# Designing a nanobody against a Sulfurimonadaceae nuclease-domain protein

The target is a Phage-Barnase-EndoU-ColicinE5/D-RelE like nuclease 3 domain-containing protein from Sulfurimonadaceae.

Target sequence: MPKQLICDLMKVALSDSRSQDYITFPLHEKCIRRVHAILNLNLTGYQCYIHCNDIRHVYNRHPLDHHYLCYIPDILKNFNRIEKENTTDRRTGKSQLVYKFYKKYNGNVVKLVKVRVHQDKTINLKTLFTIGDEGQ

Starting nanobody, numbered sequentially rather than by an antibody scheme: QVQLVESGGGLVQAGGTLKLSCAASGSTSNINIMAWYRQAPGKQRELVASIFFDVKPYYADSVKGRFTISKDNAENTLYLRMNSLKPEDTAVYYCKAIPLPDDEPISYWGQGTQVTVSS

Predicted complex (target, then binder):
Amino acid sequence: MPKQLICDLMKVALSDSRSQDYITFPLHEKCIRRVHAILNLNLTGYQCYIHCNDIRHVYNRHPLDHHYLCYIPDILKNFNRIEKENTTDRRTGKSQLVYKFYKKYNGNVVKLVKVRVHQDKTINLKTLFTIGDEGQ
Amino acid sequence: QVQLVESGGGLVQAGGTLKLSCAASGSTSNINIMAWYRQAPGKQRELVASIFFDVKPYYADSVKGRFTISKDNAENTLYLRMNSLKPEDTAVYYCKAIPLPDDEPISYWGQGTQVTVSS
Repeated sequence: MPKQLICDLMKVALSDSRSQDYITFPLHEKCIRRVHAILNLNLTGYQCYIHCNDIRHVYNRHPLDHHYLCYIPDILKNFNRIEKENTTDRRTGKSQLVYKFYKKYNGNVVKLVKVRVHQDKTINLKTLFTIGDEGQ
Repeated sequence: QVQLVESGGGLVQAGGTLKLSCAASGSTSNINIMAWYRQAPGKQRELVASIFFDVKPYYADSVKGRFTISKDNAENTLYLRMNSLKPEDTAVYYCKAIPLPDDEPISYWGQGTQVTVSS
């Protein structure tokens, strides 16, 4: 049911610009196994974390792509490619390690960017959007 | 599984008003996003307006303030009310529905309705 929990949270986030609601749900075993095999990253016991502010960020930056947020569980389970990248958080100026999940849907590639928060055992939504033809 | 039929297009003079309808039939219970697109001759199809979970309409900048999207859930019908029409609004208008099934998103398109705005 994680898909429906996310879709319901999206309704809250878009109906109330001040909402601070969030959801968590456990990662699917397939996701944990595949991430470990590819990146040697152990996500056992981690939760996927999604906050209304992150949903609003995706909606405001990527209004044609935000419906893919409901598919985060499928993207995490069935991604075509995963990468890690060291990047700079624009807000803090500090380095952070992000994990990029790529999933193809009918000729579109959806890029899901997550940040691992080890202390909380969560992977937090940073952004989601489609990569067009050249991001292929 | 979802069929979309547009209607309400036609010829109208600049400054005029039209109301487009898109009747949805079939497996409509999971349709979470509906939208209007348009395609002028020789141009790419572009998003005009969308409605997300019946909560928040989105409008392209070129139509803000002139067009209004709405949905009648009892009739499973999407509407586009177009005011202050301009010749550059001339296009085939298409309805799009995006049900959100568990496996992957699926898009359905109608056949389109012609809107022609004369000066």

All structures and binding outcomes here are computed predictions, not laboratory measurements.

## Trial 1: P101I/E104D

Q: Would P101I/E104D disrupt binding relative to the starting design, our first baseline?

A: Yes, predicted binding weakens. In the binder's CDR3, the P101 backbone hydrogen-bonds to target K3 and Y71, while E104 rests against target Y105. The variant has no reliable pose. Losing proline's rigidity or shortening the acidic side chain could each be responsible.

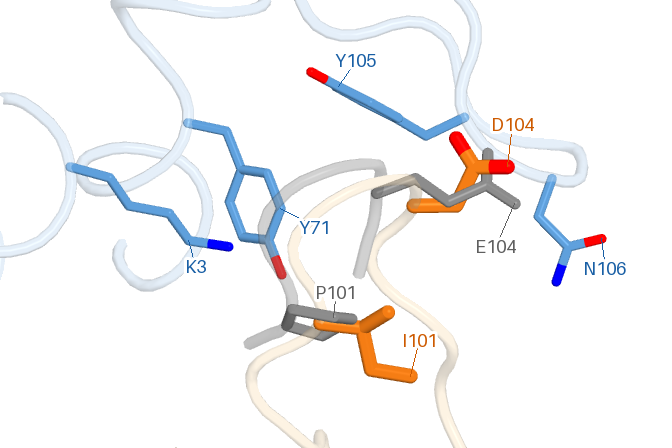
P101I/E104D near target K3, Y71, Y105 and N106, with old side chains gray, new ones orange and target residues blue. Dashes in these pictures mark polar contacts in a single prediction; some don't hold up in repeat predictions, and the text doesn't count them.

## Trial 2: L100H

Q: Does L100H gain or lose affinity compared with the baseline?

A: It loses predicted affinity. Binder L100, in CDR3, lies against target C70 and Y71 and hydrogen-bonds to K3 through its backbone. With histidine, the model cannot place the binder confidently, suggesting that a polar ring suits this patch less well than leucine.

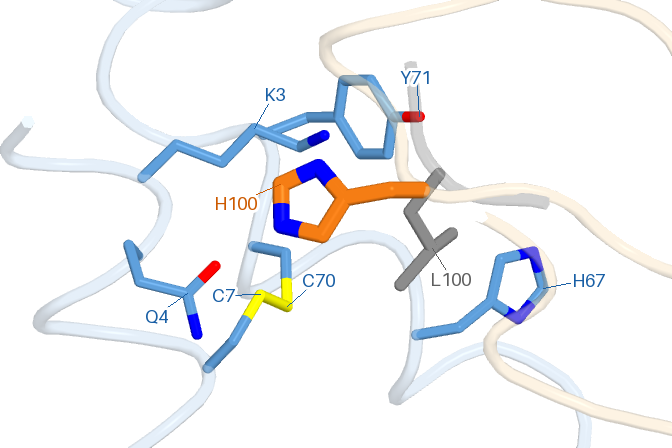
L100H laid onto the earlier pose, beside target K3, H67, C70 and Y71.

## Trial 3: F52I/P99L

Q: Following F52I/P99L, how does binding compare with the baseline?

A: It is predicted to be far better. In CDR2, F52 contacts target M10, L14, H66 and H67, whereas the smaller isoleucine contacts Y59 and H66. CDR3 position 99 only grazes target Y71, before and after. Less bulk at 52 or a more flexible CDR3 may improve the fit, but the effects cannot be separated. This variant becomes the baseline.

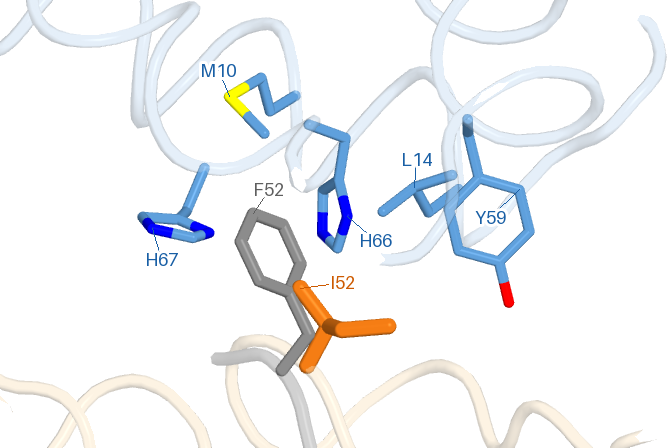
F52I among target M10, L14, Y59, H66 and H67.

## Trial 4: D102T

Q: Does D102T raise binding?

A: No, it lowers predicted binding. D102, in CDR3, forms a salt bridge with target K3. Threonine offers a backbone hydrogen bond to K3 and a hydrogen bond to target Y71 instead, while binder P105 loses its backbone bond to target N106. Neutral bonds apparently do not make up for the charge pair.

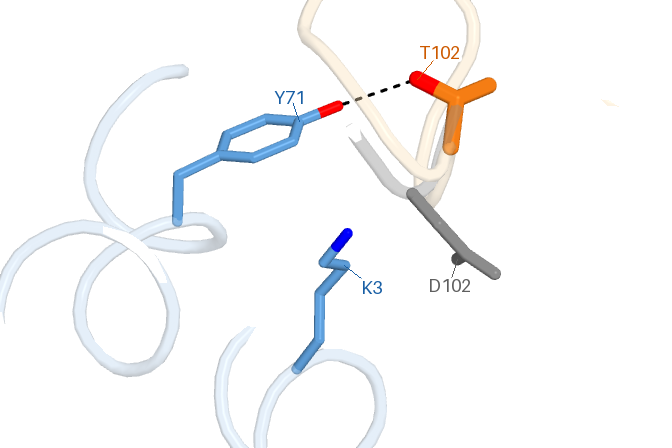
D102T beside target K3 and Y71.

## Trial 5: Y58K

Q: How does Y58K stack up against the baseline?

A: It falls behind in predicted binding. Y58, in CDR2, rests on target P63. Lysine touches both P63 and Y59, and binder V55 gains target L14, but binder K56 loses Y59. A flexible, charged chain may cover proline less well than a ring does.

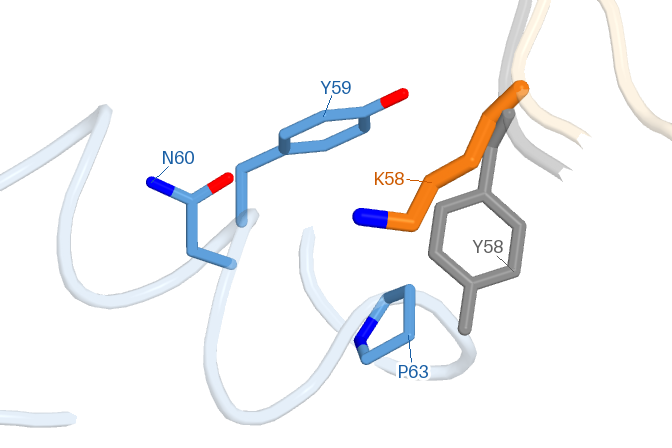
Y58K near target Y59, N60 and P63.

## Trial 6: P105Y

Q: Would P105Y disrupt binding?

A: Yes, predicted binding drops sharply. The binder's P105, in CDR3, nestles among target H67, Y68, Y71 and Y105, with a backbone hydrogen bond to N106. Tyrosine leaves no dependable pose, perhaps because it crowds these rings or removes proline's constraint on the loop.

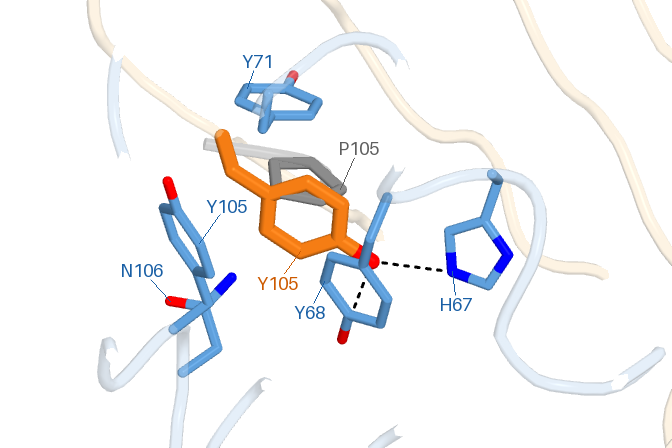
Binder P105Y among target H67, Y68, Y71, Y105 and N106.

## Trial 7: F53E/D102Y

Q: Does F53E/D102Y gain or lose affinity against the baseline?

A: It loses a great deal of predicted affinity. F53, in CDR2, lies on target M10 and K11, but glutamate makes no lasting contact, despite the nearby lysine. Y102 gives up the salt bridge and merely brushes target K3 and Y71. Binder I52 and K56 lose target Y59, and new contacts with target P63 and L14 apparently fail to compensate.

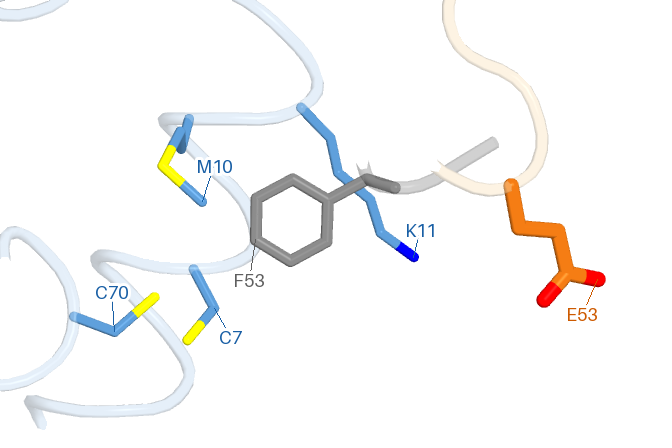
F53E near target C7, M10, K11 and C70.

## Trial 8: F53W/L100E

Q: Following F53W/L100E, how does the binder compare with the baseline?

A: It is predicted to bind far worse, and no convincing pose emerges. In the baseline, F53 covers target M10 and K11, while L100 lies against target H67 and Y71. Tryptophan may be too bulky, or glutamate too costly to bury against those rings.

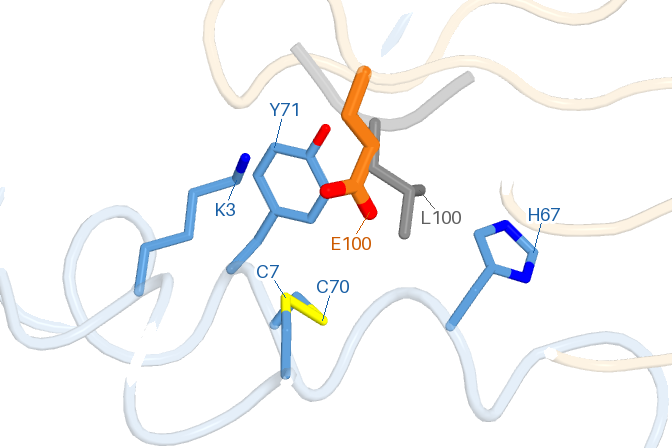
L100E laid onto the earlier pose, near target K3, C7, H67, C70 and Y71.

## Trial 9: F53I/D102Y

Q: Does F53I/D102Y raise binding?

A: No, it lowers predicted binding greatly. I53 loses target M10 and hardly reaches K11, Y102 again forfeits the salt bridge to target K3, and binder I52 and K56 lose target Y59. Keeping position 53 hydrophobic does not rescue this pairing, though D102Y could explain much of the loss.

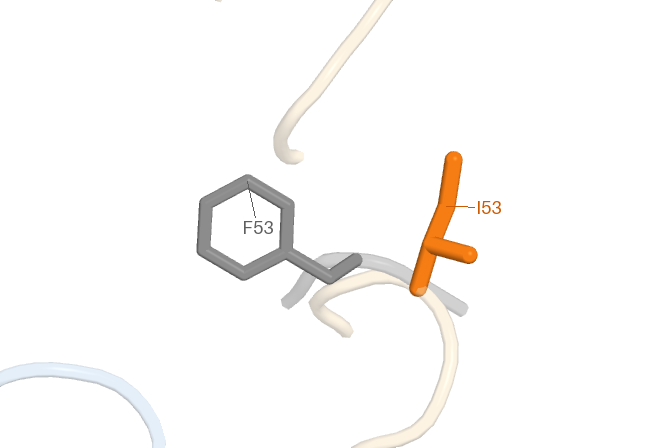
F53I, with the old binder laid onto the new pose and no target residue close enough to draw.

## Trial 10: P57S

Q: How does P57S stack up against the baseline?

A: It comes out ahead in predicted binding. Both proline and serine at this CDR2 position only skim target Y59, so contacts do not explain the gain. Serine may let the backbone settle more comfortably. P57S joins the baseline.

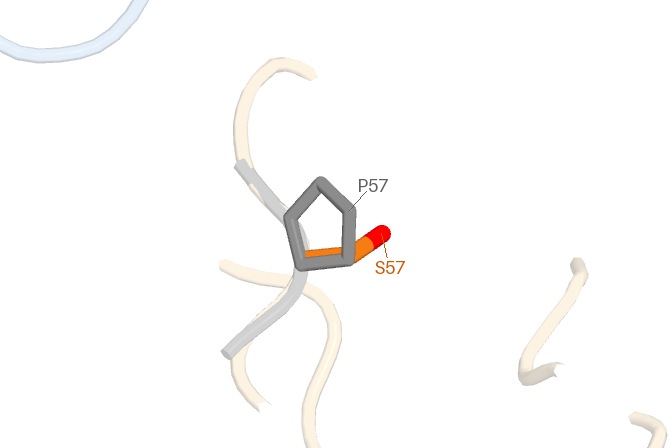
P57S, with no target residue close enough to draw.

## Trial 11: I52T/D103S

Q: Would I52T/D103S disrupt binding?

A: No, it enhances predicted binding. I52 now touches target L14, Y59 and H66. Threonine, also branched but bearing a hydroxyl, keeps L14 and H66, gives up Y59, and hydrogen-bonds to H66. CDR3 position 103 stays marginal to target Y71, D74 and Y105. Binder V55 gains target L14, while binder P105 loses its bond to target N106.

The new hydrogen bond may help, as may removing a negative charge near target D74. Neither substitution is tested alone, and both enter the baseline.

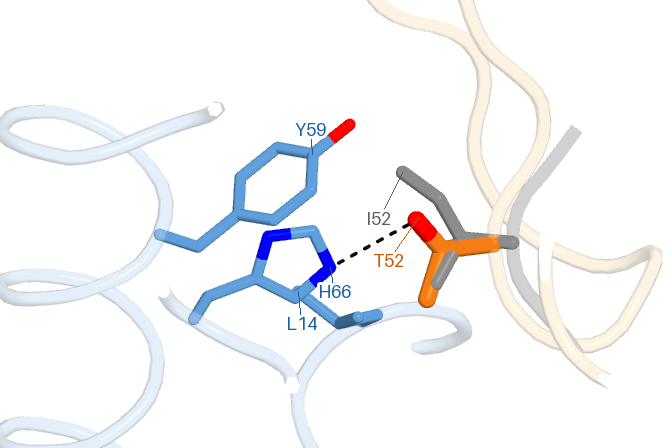
I52T beside target L14, Y59 and H66.

## Trial 12: Y58I/L99P

Q: Does Y58I/L99P gain or lose affinity compared with the baseline?

A: Its predicted affinity falls steeply, and the pose becomes uncertain. Isoleucine removes the ring resting on target P63. Position 99 scarcely touches target Y71, so any harm from restoring proline probably comes through loop shape.

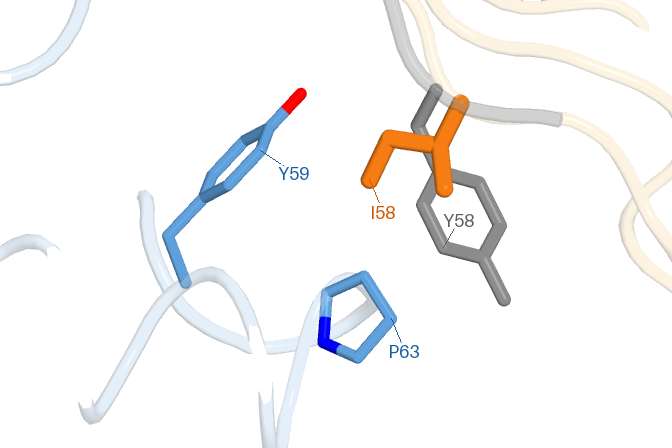
Y58I near target Y59 and P63.

## Trial 13: Y58I/D102T

Q: Following Y58I/D102T, how does binding compare with the baseline?

A: It is predicted to be much worse. I58 keeps target P63 and adds Y59, but T102 loses the salt bridge and only grazes target K3 and Y71. Binder P105 gains target Y105, while framework residue Y37 loses target L64. D102T is unfavorable alone on an earlier baseline, and Y58I may add to the cost.

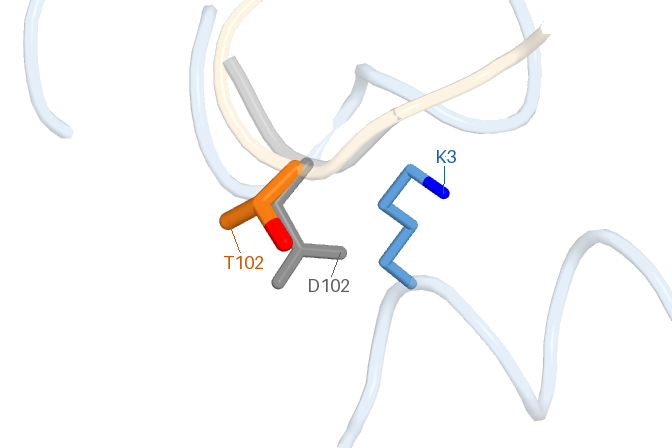
D102T beside target K3.

## Trial 14: Y58F/L100S

Q: Does Y58F/L100S raise binding?

A: No, predicted binding is far lower. F58 still rests on target P63. S100 keeps the backbone bond to target K3 and still touches Y71, but loses leucine's contact with H67 and its backbone bond to Y71. Binder I33 gains target H66. Shrinking position 100 is a plausible cause, although the missing tyrosine hydroxyl may matter too.

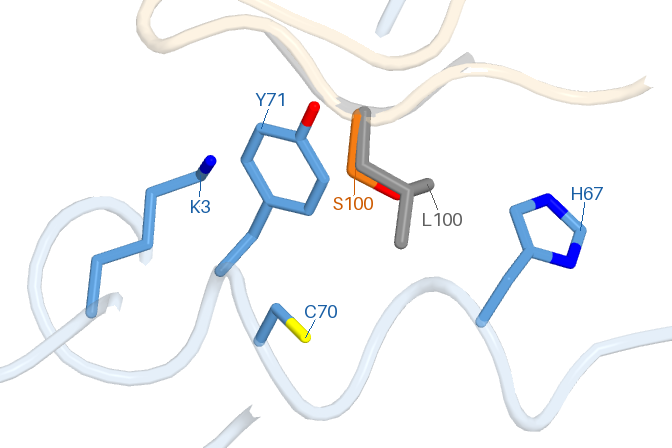
L100S near target K3, H67, C70 and Y71.

## Trial 15: Y58R/L100A

Q: How does Y58R/L100A stack up against the baseline?

A: It trails in predicted binding. R58 keeps target P63, adds Y59 and hydrogen-bonds to the Y59 backbone. A100, like serine, loses target H67 and the backbone bond to Y71. Binder I33, F53 and P101 gain contacts, while Y37 loses target L64 and T52 no longer packs against target H66. The additions seem not to replace what leucine and tyrosine provide.

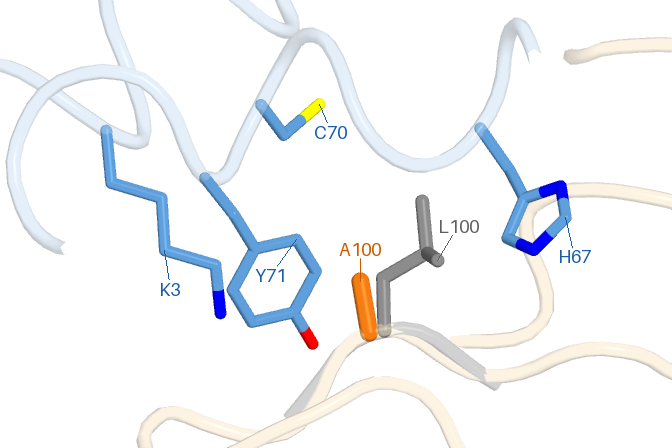
L100A near target K3, H67, C70 and Y71.

## Trial 16: L99G/P105I

Q: Would L99G/P105I disrupt binding?

A: Yes, predicted binding suffers severely, with no trustworthy pose. Binder L99 hardly meets target Y71, but P105 sits against target H67, Y68 and Y71. Introducing glycine and removing proline could both loosen CDR3, and isoleucine may fit those rings poorly.

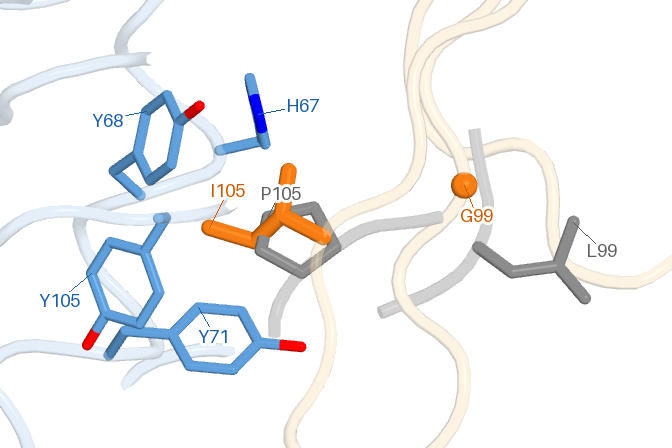
L99G/P105I near target H67, Y68, Y71 and Y105.

## The resulting design

The best design comes from trial 11 and carries F52T/P57S/P99L/D103S relative to the start. Its predicted binding is far better, and its interface is modelled with confidence.

Final sequence: QVQLVESGGGLVQAGGTLKLSCAASGSTSNINIMAWYRQAPGKQRELVASITFDVKSYYADSVKGRFTISKDNAENTLYLRMNSLKPEDTAVYYCKAILLPDSEPISYWGQGTQVTVSS

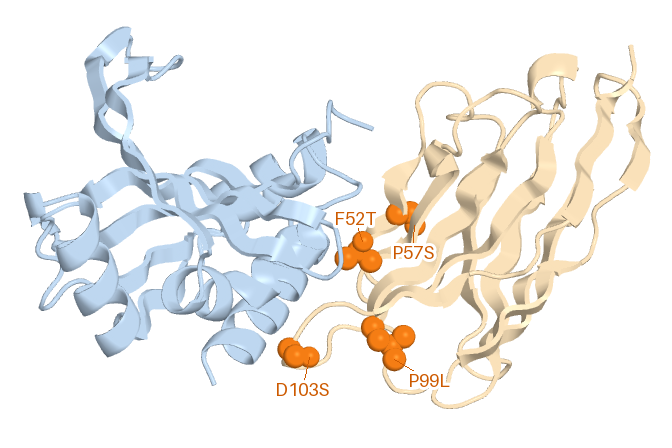
The final complex, with the target pale blue, the binder pale orange and side chains that differ from the start as orange spheres.

## What this target wants

The predictions favor a CDR3 that fits the target's helical H67, Y68 and Y71, with leucine at binder position 100 and proline at 105. They also favor acidic D102 opposite target K3, and keeping P101 and E104, whose backbones hydrogen-bond to target Y71.

In CDR2, they favor a compact residue at 52, with threonine bonding to target H66. Phenylalanine at 53 covers target M10 and K11, and tyrosine at 58 covers P63, although position 53 is only ever changed alongside another. Framework Y37 and L47 meet target L64, but neither is varied.

At the margins, the favored designs carry S57, L99 and S103, with only S57 tested alone. The predictions argue against small or polar residues at 100, losing the charge at 102, and replacing Y58 or P105, even when the replacement makes new contacts.